# Mutating a minibinder against an SRPBCC domain-containing protein

The target was an SRPBCC domain-containing protein from Solirubrobacterales.

Target sequence: MARDLSITRVYNATPQQLWDAWTQPEQLARWWGKRGWNAKPESIELDVRPGGTFRVTTVSDEDGSEMTNEGTYDEVQPPHRLTFGETVVTFTKLDDGRTEMHFHTTTEAQDELFQRMSKGVESAFDRLEEALAP

Starting binder sequence: MPEPLDEDDDFRWRVYFRNKDGEEVVVEAAAGQAAAAMLLLVLLGQVSENPLEFLRELREFLRRQ

Predicted complex (target, then binder):
């Protein structure tokens, strides 16, 4: 049975800045992955269009293991909405000039596995906040 | 390394993993398998100290769906 995972973060950045962080390879490389795993910048291929594919390889700091993720984008509505698989990411400008990022997906993970997945996603979003800092 | 995905495939997500010893696994999630791709993306770095074994188990789970 699928469960919903929703995470909301508010960043001191514009919607366009967040959009670029998700869609420009050089920026994605700065934050993609949980701590301890880092994207290889030269491996990142992003075809940001409906039906376009993306490919990212991350490498473990611990032992050099490699993981390559590939998928397809569904909706591409810059700078506010990006979807891929069952995942939806939105960027909404707030009245105070900050931007709310909402991340929503569904997963078959239950119990402890669900909690670990949530932690990994939150870890990556902490890295995103750091990458947006001046 | 498997061939890149293309837009003609009836597909969705693919994860390829290779450990320090050169052992490999590929896991693919088809359309309609809820959140499998997100699960693959997020879980590999957090949930298992042995990603190879975990991914092999996940592959078997997805095949039964």
């Amino acid at each position: 049975m699928a469960r919903d995972l929703s995470i909301t973060r508010v960043y001191n950045a514009t919607p366009q800045q967040l959009w670029d962080a998700w869609t420009q390879p050089e920026q994605l490389a700065r934050w993609w992955g949980k701590r301890g795993w880092n994207a290889k910048p030269e491996s990142i291929e992003l075809d940001v269009r409906p039906g376009g594919t993306f490919r990212v390889t991350t490498v473990s700091d611990e032992d050099g293991s490699e993981m390559t993720n590939e998928g397809t984008y569904d909706e591409v509505q810059p700078p506010h909405r990006l979807t891929f698989g069952e995942t939806v990411v939105t960027f909404t400008k707030l009245d105070d000039g900050r931007t709310e990022m909402h991340f929503h997906t569904t997963t078959e993970a239950q119990d402890e596995l669900f909690q670990r997945m949530s932690k990994g996603v939150e870890s990556a979003f902490d890295r995103l906040e750091e990458a947006l800092a001046p | 390394m498997p061939e890149p995905l293309d837009e003609d495939d009836d597909f969705r997500w693919r994860v390829y993993f290779r450990n320090k010893d050169g052992e490999e696994v590929v896991v693919e999630a088809a359309a309609g398998q809820a959140a499998a791709a997100m699960l693959l993306l997020v879980l590999l770095g957090q949930v298992s100290e042995n990603p190879l074994e975990f991914l092999r188990e996940l592959r078997e789970f997805l095949r039964r769906q």

All structures and effects on binding described here were computed predictions, not laboratory measurements.

## Variant 1: K20R and Q46E

Both mutations fell in binder loops, where Lys20 rested against target Asp63 and Gln46 against target Lys34. The variant ranked level with the starting binder, which remained the working design. Arg20 only grazed target Asp63 and Ser65, as Glu46 did target Lys34, Arg35 and Arg116. The charges were complementary, but probably too loosely paired to matter.

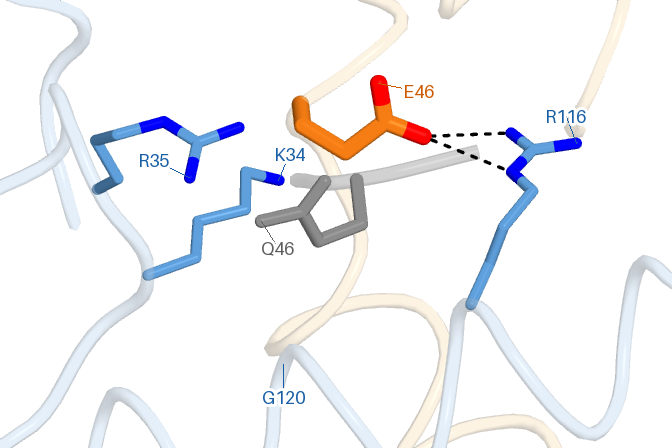
Q46E is shown with the old side chain in gray, the new one in orange, and target Lys34, Arg35, Arg116 and Gly120 in blue. The close-ups each come from a single predicted structure, whose polar contacts are dashed; the text goes by what most predictions agree on, which may be fewer bonds.

## Variant 2: N19D and A35G

Asn19, on the binder's first strand, brushed target Ser65, while loop residue Ala35 lightly touched target Glu86, Thr106 and Glu108. The pair was computed to be neutral and was not kept. Asp19 still brushed target Ser65, and Gly35 reached only target Glu86, so little seemed to be at stake.

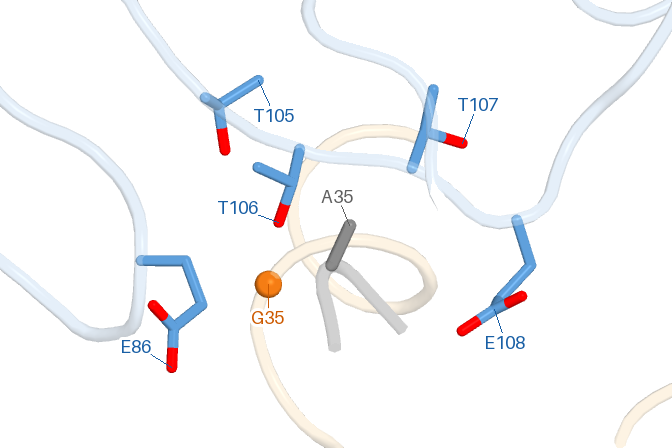
A35G is shown with target Glu86, Thr105, Thr106, Thr107 and Glu108.

## Variant 3: M38F and L41I

In the binder's first helix, Met38 made marginal contact with target Met117, and Leu41 with target Asn69. The ranking hardly moved, and the working design stood. Phe38 packed against target Phe103 and Thr105, and Ile41 against target Asn69, yet the closer packing brought no predicted benefit.

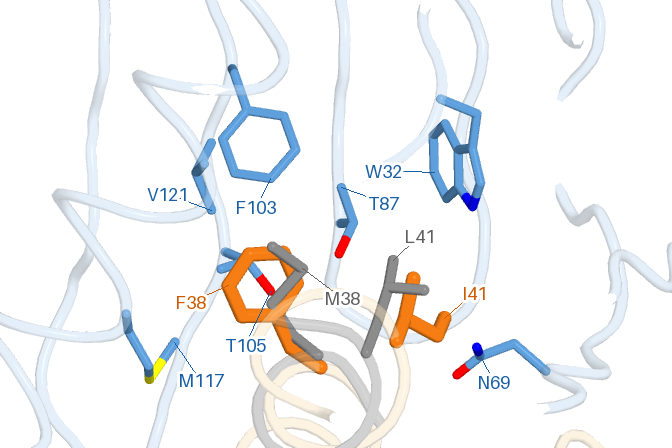
M38F and L41I are shown with target Trp32, Asn69, Thr87, Phe103, Thr105, Met117 and Val121.

## Variant 4: R14Y and R18K

Arg14 and Arg18, on the binder's first strand, held target Glu70 and Glu66 respectively, each through backbone hydrogen bonding and a salt bridge. This variant ranked lower and was dropped. Tyr14 and Lys18 preserved the backbone bonds, but both salt bridges disappeared, a likely cause of the decline. Tyrosine carries no positive charge, and lysine lacks the broad guanidinium group with which arginine engages a carboxylate.

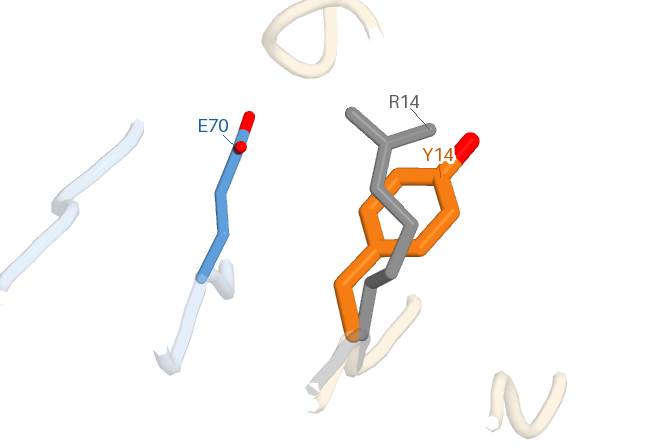
R14Y is shown with target Glu70.

## Variant 5: R12N and K20S

Binder Arg12, on the first strand, skimmed target Glu70, Gly71 and Thr72, and binder Lys20 lay against target Asp63. The computed effect was negligible, so neither mutation was retained. Although the binder shifted on the target, Asn12 skimmed the same residues, and Ser20 faintly touched target Asp63 and Ser65. Neither original side chain appeared essential.

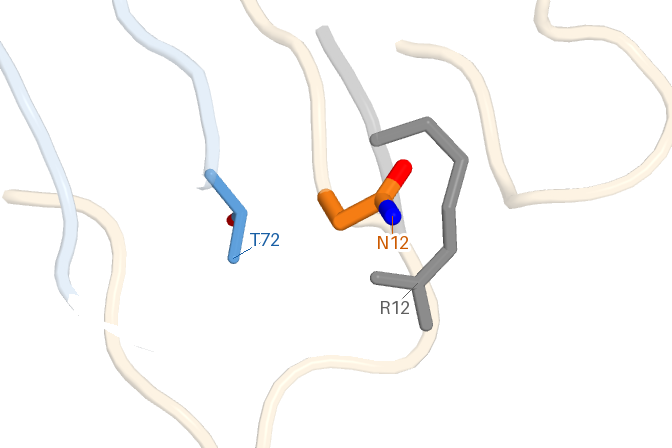
R12N is shown with target Thr72.

## Variant 6: P2A and R18Y

Pro2, in the binder's opening loop, grazed target Arg55, while binder Arg18 formed its salt bridge with target Glu66. The mutations were computed to be unfavorable and were discarded. Ala2 had no stable contact, and Tyr18 kept only the backbone bond. Binder Tyr16 gained a hydrogen bond to target Glu70, but binder Glu7 lost its salt bridge to target Arg49. As in variant 4, lost charge pairing was a plausible cause.

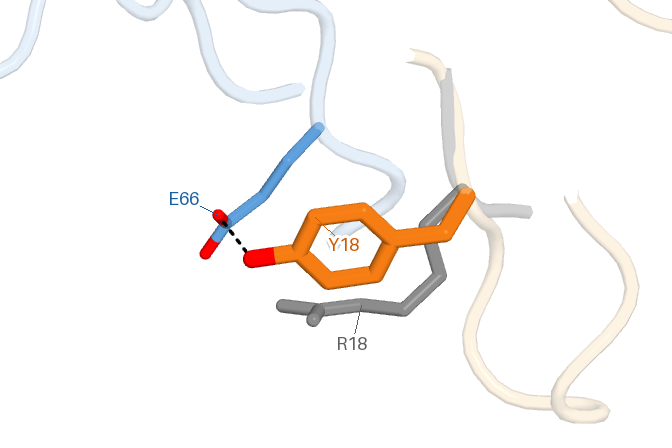
R18Y is shown with target Glu66.

## Variant 7: A34V and G45Y

In the loops flanking the binder's first helix, Ala34 brushed target Glu108, and the Gly45 backbone hydrogen-bonded to target Lys34. The variant ranked lower than the working design. Val34 packed against target Gly85 and Glu86. Tyr45 leaned on target Lys34 without the hydrogen bond, and binder Gln46 lost its packing on that lysine. Glycine may have allowed a loop shape that tyrosine could not, though the two mutations were not separated.

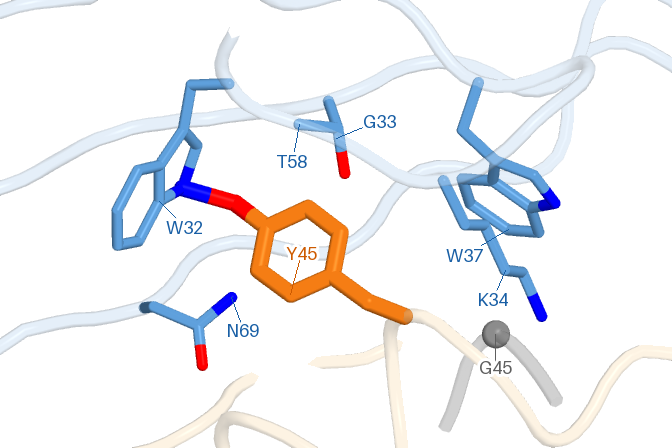
G45Y is shown with target Trp32, Gly33, Lys34, Trp37, Thr58 and Asn69.

## Variant 8: Y16E and L43K

Binder Tyr16, on the first strand, packed against target Thr68 and paired with its backbone. Leu43, in the binder's first helix, lay against target Leu113 and Met117. Replacing both was computed to be unfavorable, leaving the starting binder in place. Glu16 kept the backbone bond but lost the packing, and Lys43 met target Asn69 instead of the nonpolar pair. Trading two packing side chains for charged ones probably cost nonpolar contact.

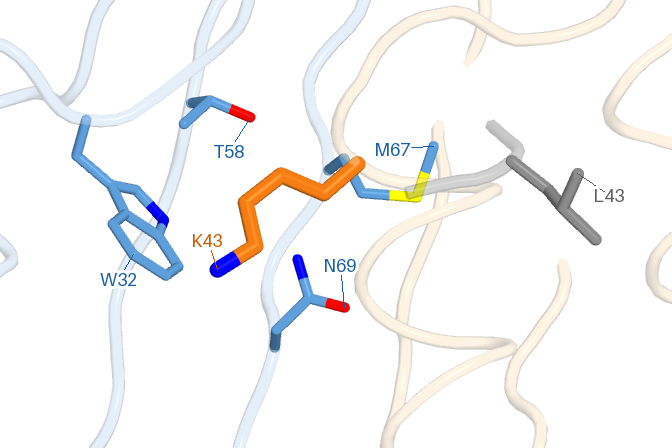
L43K is shown with target Trp32, Thr58, Met67 and Asn69, with the old binder laid onto the new pose.

## Variant 9: W13M and L43G

Trp13, on the binder's first strand, contacted target Phe54, Gly71, Phe84 and Gly85, while binder Leu43 contacted target Leu113 and Met117. This variant ranked higher and became the working design.

Met13 still packed against target Phe54 and Phe84, whereas Gly43 only grazed target Met67 and Asn69. The gains lay elsewhere in the first helix: binder Met38, Leu40 and Leu44 now met target Glu108, Trp32 and Ala124, respectively. Removing bulk may have let the helix settle more closely, which a long, charged lysine at position 43 would be less likely to allow. Neither mutation could be credited alone.

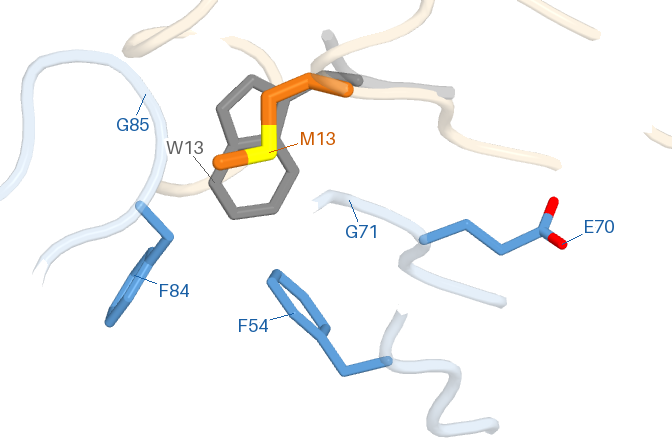
W13M is shown with target Phe54, Glu70, Gly71, Phe84 and Gly85.

## Variant 10: L41Y and V42W

In the new working design's first helix, Leu41 sat against target Phe103, Thr105 and Met117, and Val42 against target Met67. The aromatic replacements ranked lower and were not kept. Tyr41 additionally reached target Phe84 and Val121 and hydrogen-bonded to target Thr87, while Trp42 stayed on target Met67. However, binder Leu40 lost target Thr87, and binder Leu44 lost target Phe103. The large rings seemed to gain contacts at their neighbors' expense.

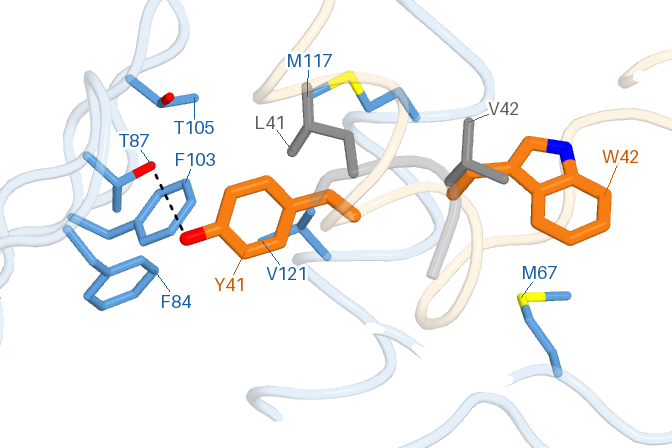
L41Y and V42W are shown with target Met67, Phe84, Thr87, Phe103, Thr105, Met117 and Val121.

## Variant 11: R14H and L39P

Binder Arg14 formed a salt bridge with target Glu70, and the backbone of binder Leu39, in the first helix, hydrogen-bonded to target Asn69. The pair was computed to be strongly unfavorable and was rejected. His14 exchanged the salt bridge for a hydrogen bond. Pro39 kept the bond to target Asn69, but binder Met38 lost target Glu108. Proline restricts the backbone and lacks an amide hydrogen, so helix strain may have compounded the lost charge pair.

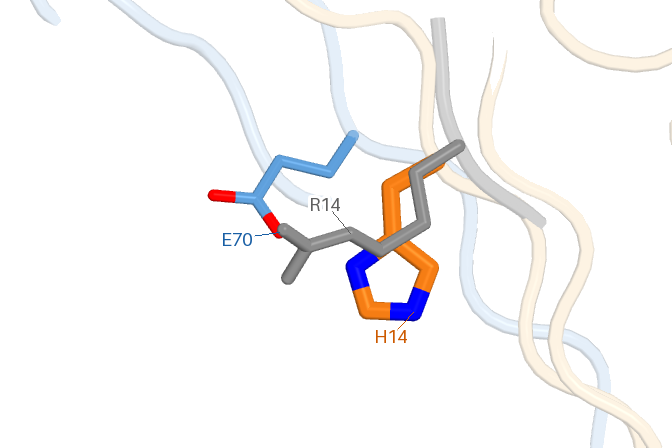
R14H is shown with target Glu70.

## Variant 12: A35G and Q46Y

Of these binder loop residues, Ala35 had no stable target contact, while Gln46 packed against target Lys34 and Trp37 and made a backbone hydrogen bond to that lysine. The mutations were computed to be favorable and joined W13M and L43G in the working design.

Gly35 merely brushed target Glu108, but Tyr46 lay against Leu113, Arg116 and Met117 on a target helix, a largely nonpolar surface suited to a ring. Binder Leu44 gained packing with target Trp31 and Phe125 and a backbone bond to target Gly33. These gains apparently outweighed binder Met13 losing target Phe54 and Phe84. The contacts pointed toward Q46Y, as did the neutral result with A35G in variant 2, but neither mutation was tested alone.

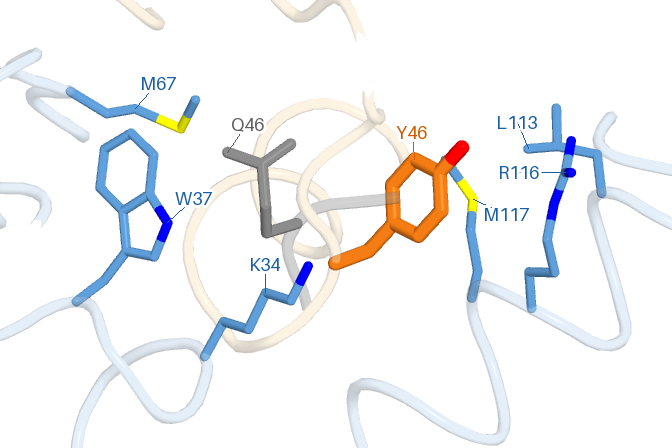
Q46Y is shown with target Lys34, Trp37, Met67, Leu113, Arg116 and Met117.

## Variant 13: F17Y and A36V

Phe17, on the binder's first strand, rested on target Ser65 and Met67, while Ala36, in its first helix, had no lasting target contact. The variant ranked lower and was set aside. Tyr17 added a hydrogen bond to target Ser65, and Val36 grazed target Gly85 and Glu86. Meanwhile, binder Leu44 lost target Trp31 and Phe125, and binder Val47 lost target Trp37. That nonpolar packing was probably worth more than the new bond.

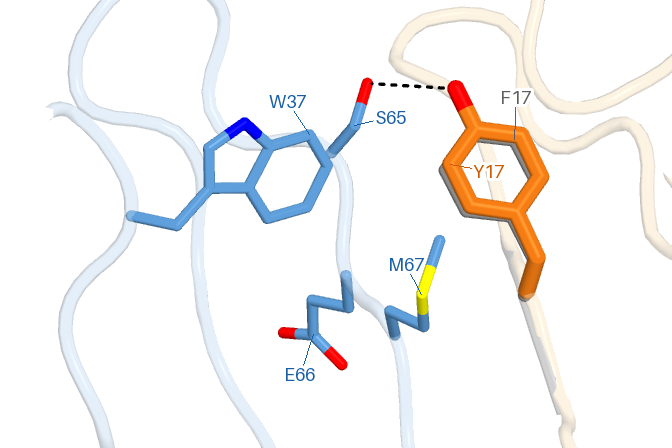
F17Y is shown with target Trp37, Ser65, Glu66 and Met67.

## Variant 14: R12K and A37S

Binder Arg12 now paired with the backbone of target Thr72, and Ala37, in the binder's first helix, lightly touched target Thr105 and Thr106. With the ranking essentially unchanged, the working design stayed. Lys12 kept the backbone bond, which did not involve the side chain. Ser37 hydrogen-bonded to target Thr105, perhaps only repaying the cost of removing its hydroxyl from water.

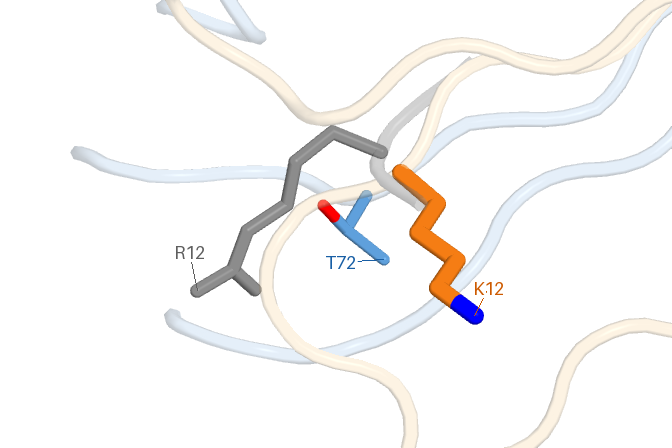
R12K is shown with target Thr72.

## Variant 15: R12K and F17Y

On the binder's first strand, Arg12 bonded to the backbone of target Thr72, and Phe17 packed against target Ser65 and Met67. This combination was computed to be neutral and was not adopted. Lys12 only skimmed target Glu70, Gly71 and Thr72, while Tyr17 kept the ring's packing without a hydrogen bond. The tolerance of F17Y here suggested that A36V, alone or in combination, had hurt variant 13.

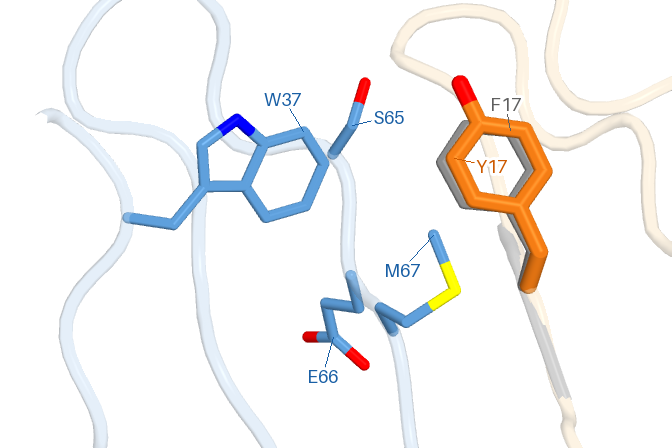
F17Y is shown beside target Trp37, Ser65, Glu66 and Met67.

## Variant 16: M1H and L5Y

In the binder's opening loop, Met1 grazed target Arg55 and Thr68, and Leu5 packed against target Glu70 and Gly71. The variant ranked about even with the working design and did not replace it. Neither His1 nor Tyr5 held a stable contact, and binder Pro4 lost target Arg55. The loop probably contributed little, although new packing by binder Met13 and Phe17 may have compensated.

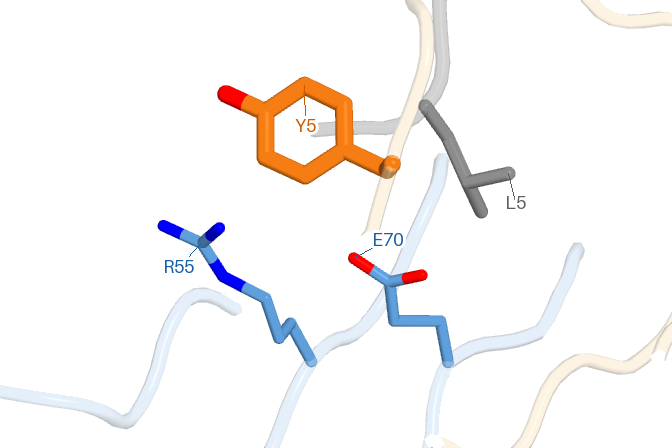
L5Y is shown with target Arg55 and Glu70, with the old binder laid onto the new pose.

## The final design: W13M, A35G, L43G and Q46Y

Variant 12 was the best design overall. It ranked far higher than the starting binder, and its interface was predicted with confidence.

Final binder sequence: MPEPLDEDDDFRMRVYFRNKDGEEVVVEAAAGQAGAAMLLLVGLGYVSENPLEFLRELREFLRRQ

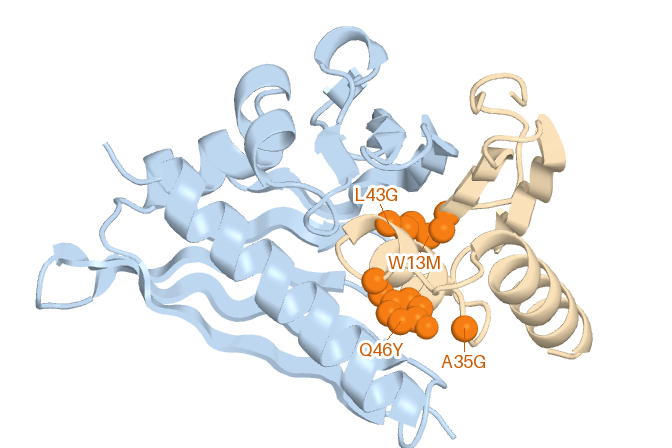
The final complex is shown with the target in pale blue, the binder in pale orange, and side chains that differ from the start as orange spheres.

## What the predictions favored

The predictions favored a binder strand whose positions 12, 14, 16 and 18 paired with the backbone of target Thr72, Glu70, Thr68 and Glu66. Arginines at 14 and 18 added salt bridges, and every variant replacing either ranked lower. Binder Val15, Tyr16 and Phe17 supplied nonpolar and aromatic packing.

They also favored aliphatic side chains on the first helix, where binder Leu40, Leu41 and Leu44 met an aromatic-rich surface around target Trp32 and Phe103. Binder Met38, Tyr46 and Phe54 covered the patch around target Met117. Smaller residues at binder positions 13 and 43 were favorable together, as was glycine at 35 with tyrosine at 46, while positions 1, 5, 12 and 20 tolerated change.

Because mutations came in pairs, the warnings remained provisional. The predictions argued against losing the binder's salt bridges, introducing charges at 16 and 43, or placing valine at 36, proline at 39, or large rings at 41, 42 and 45.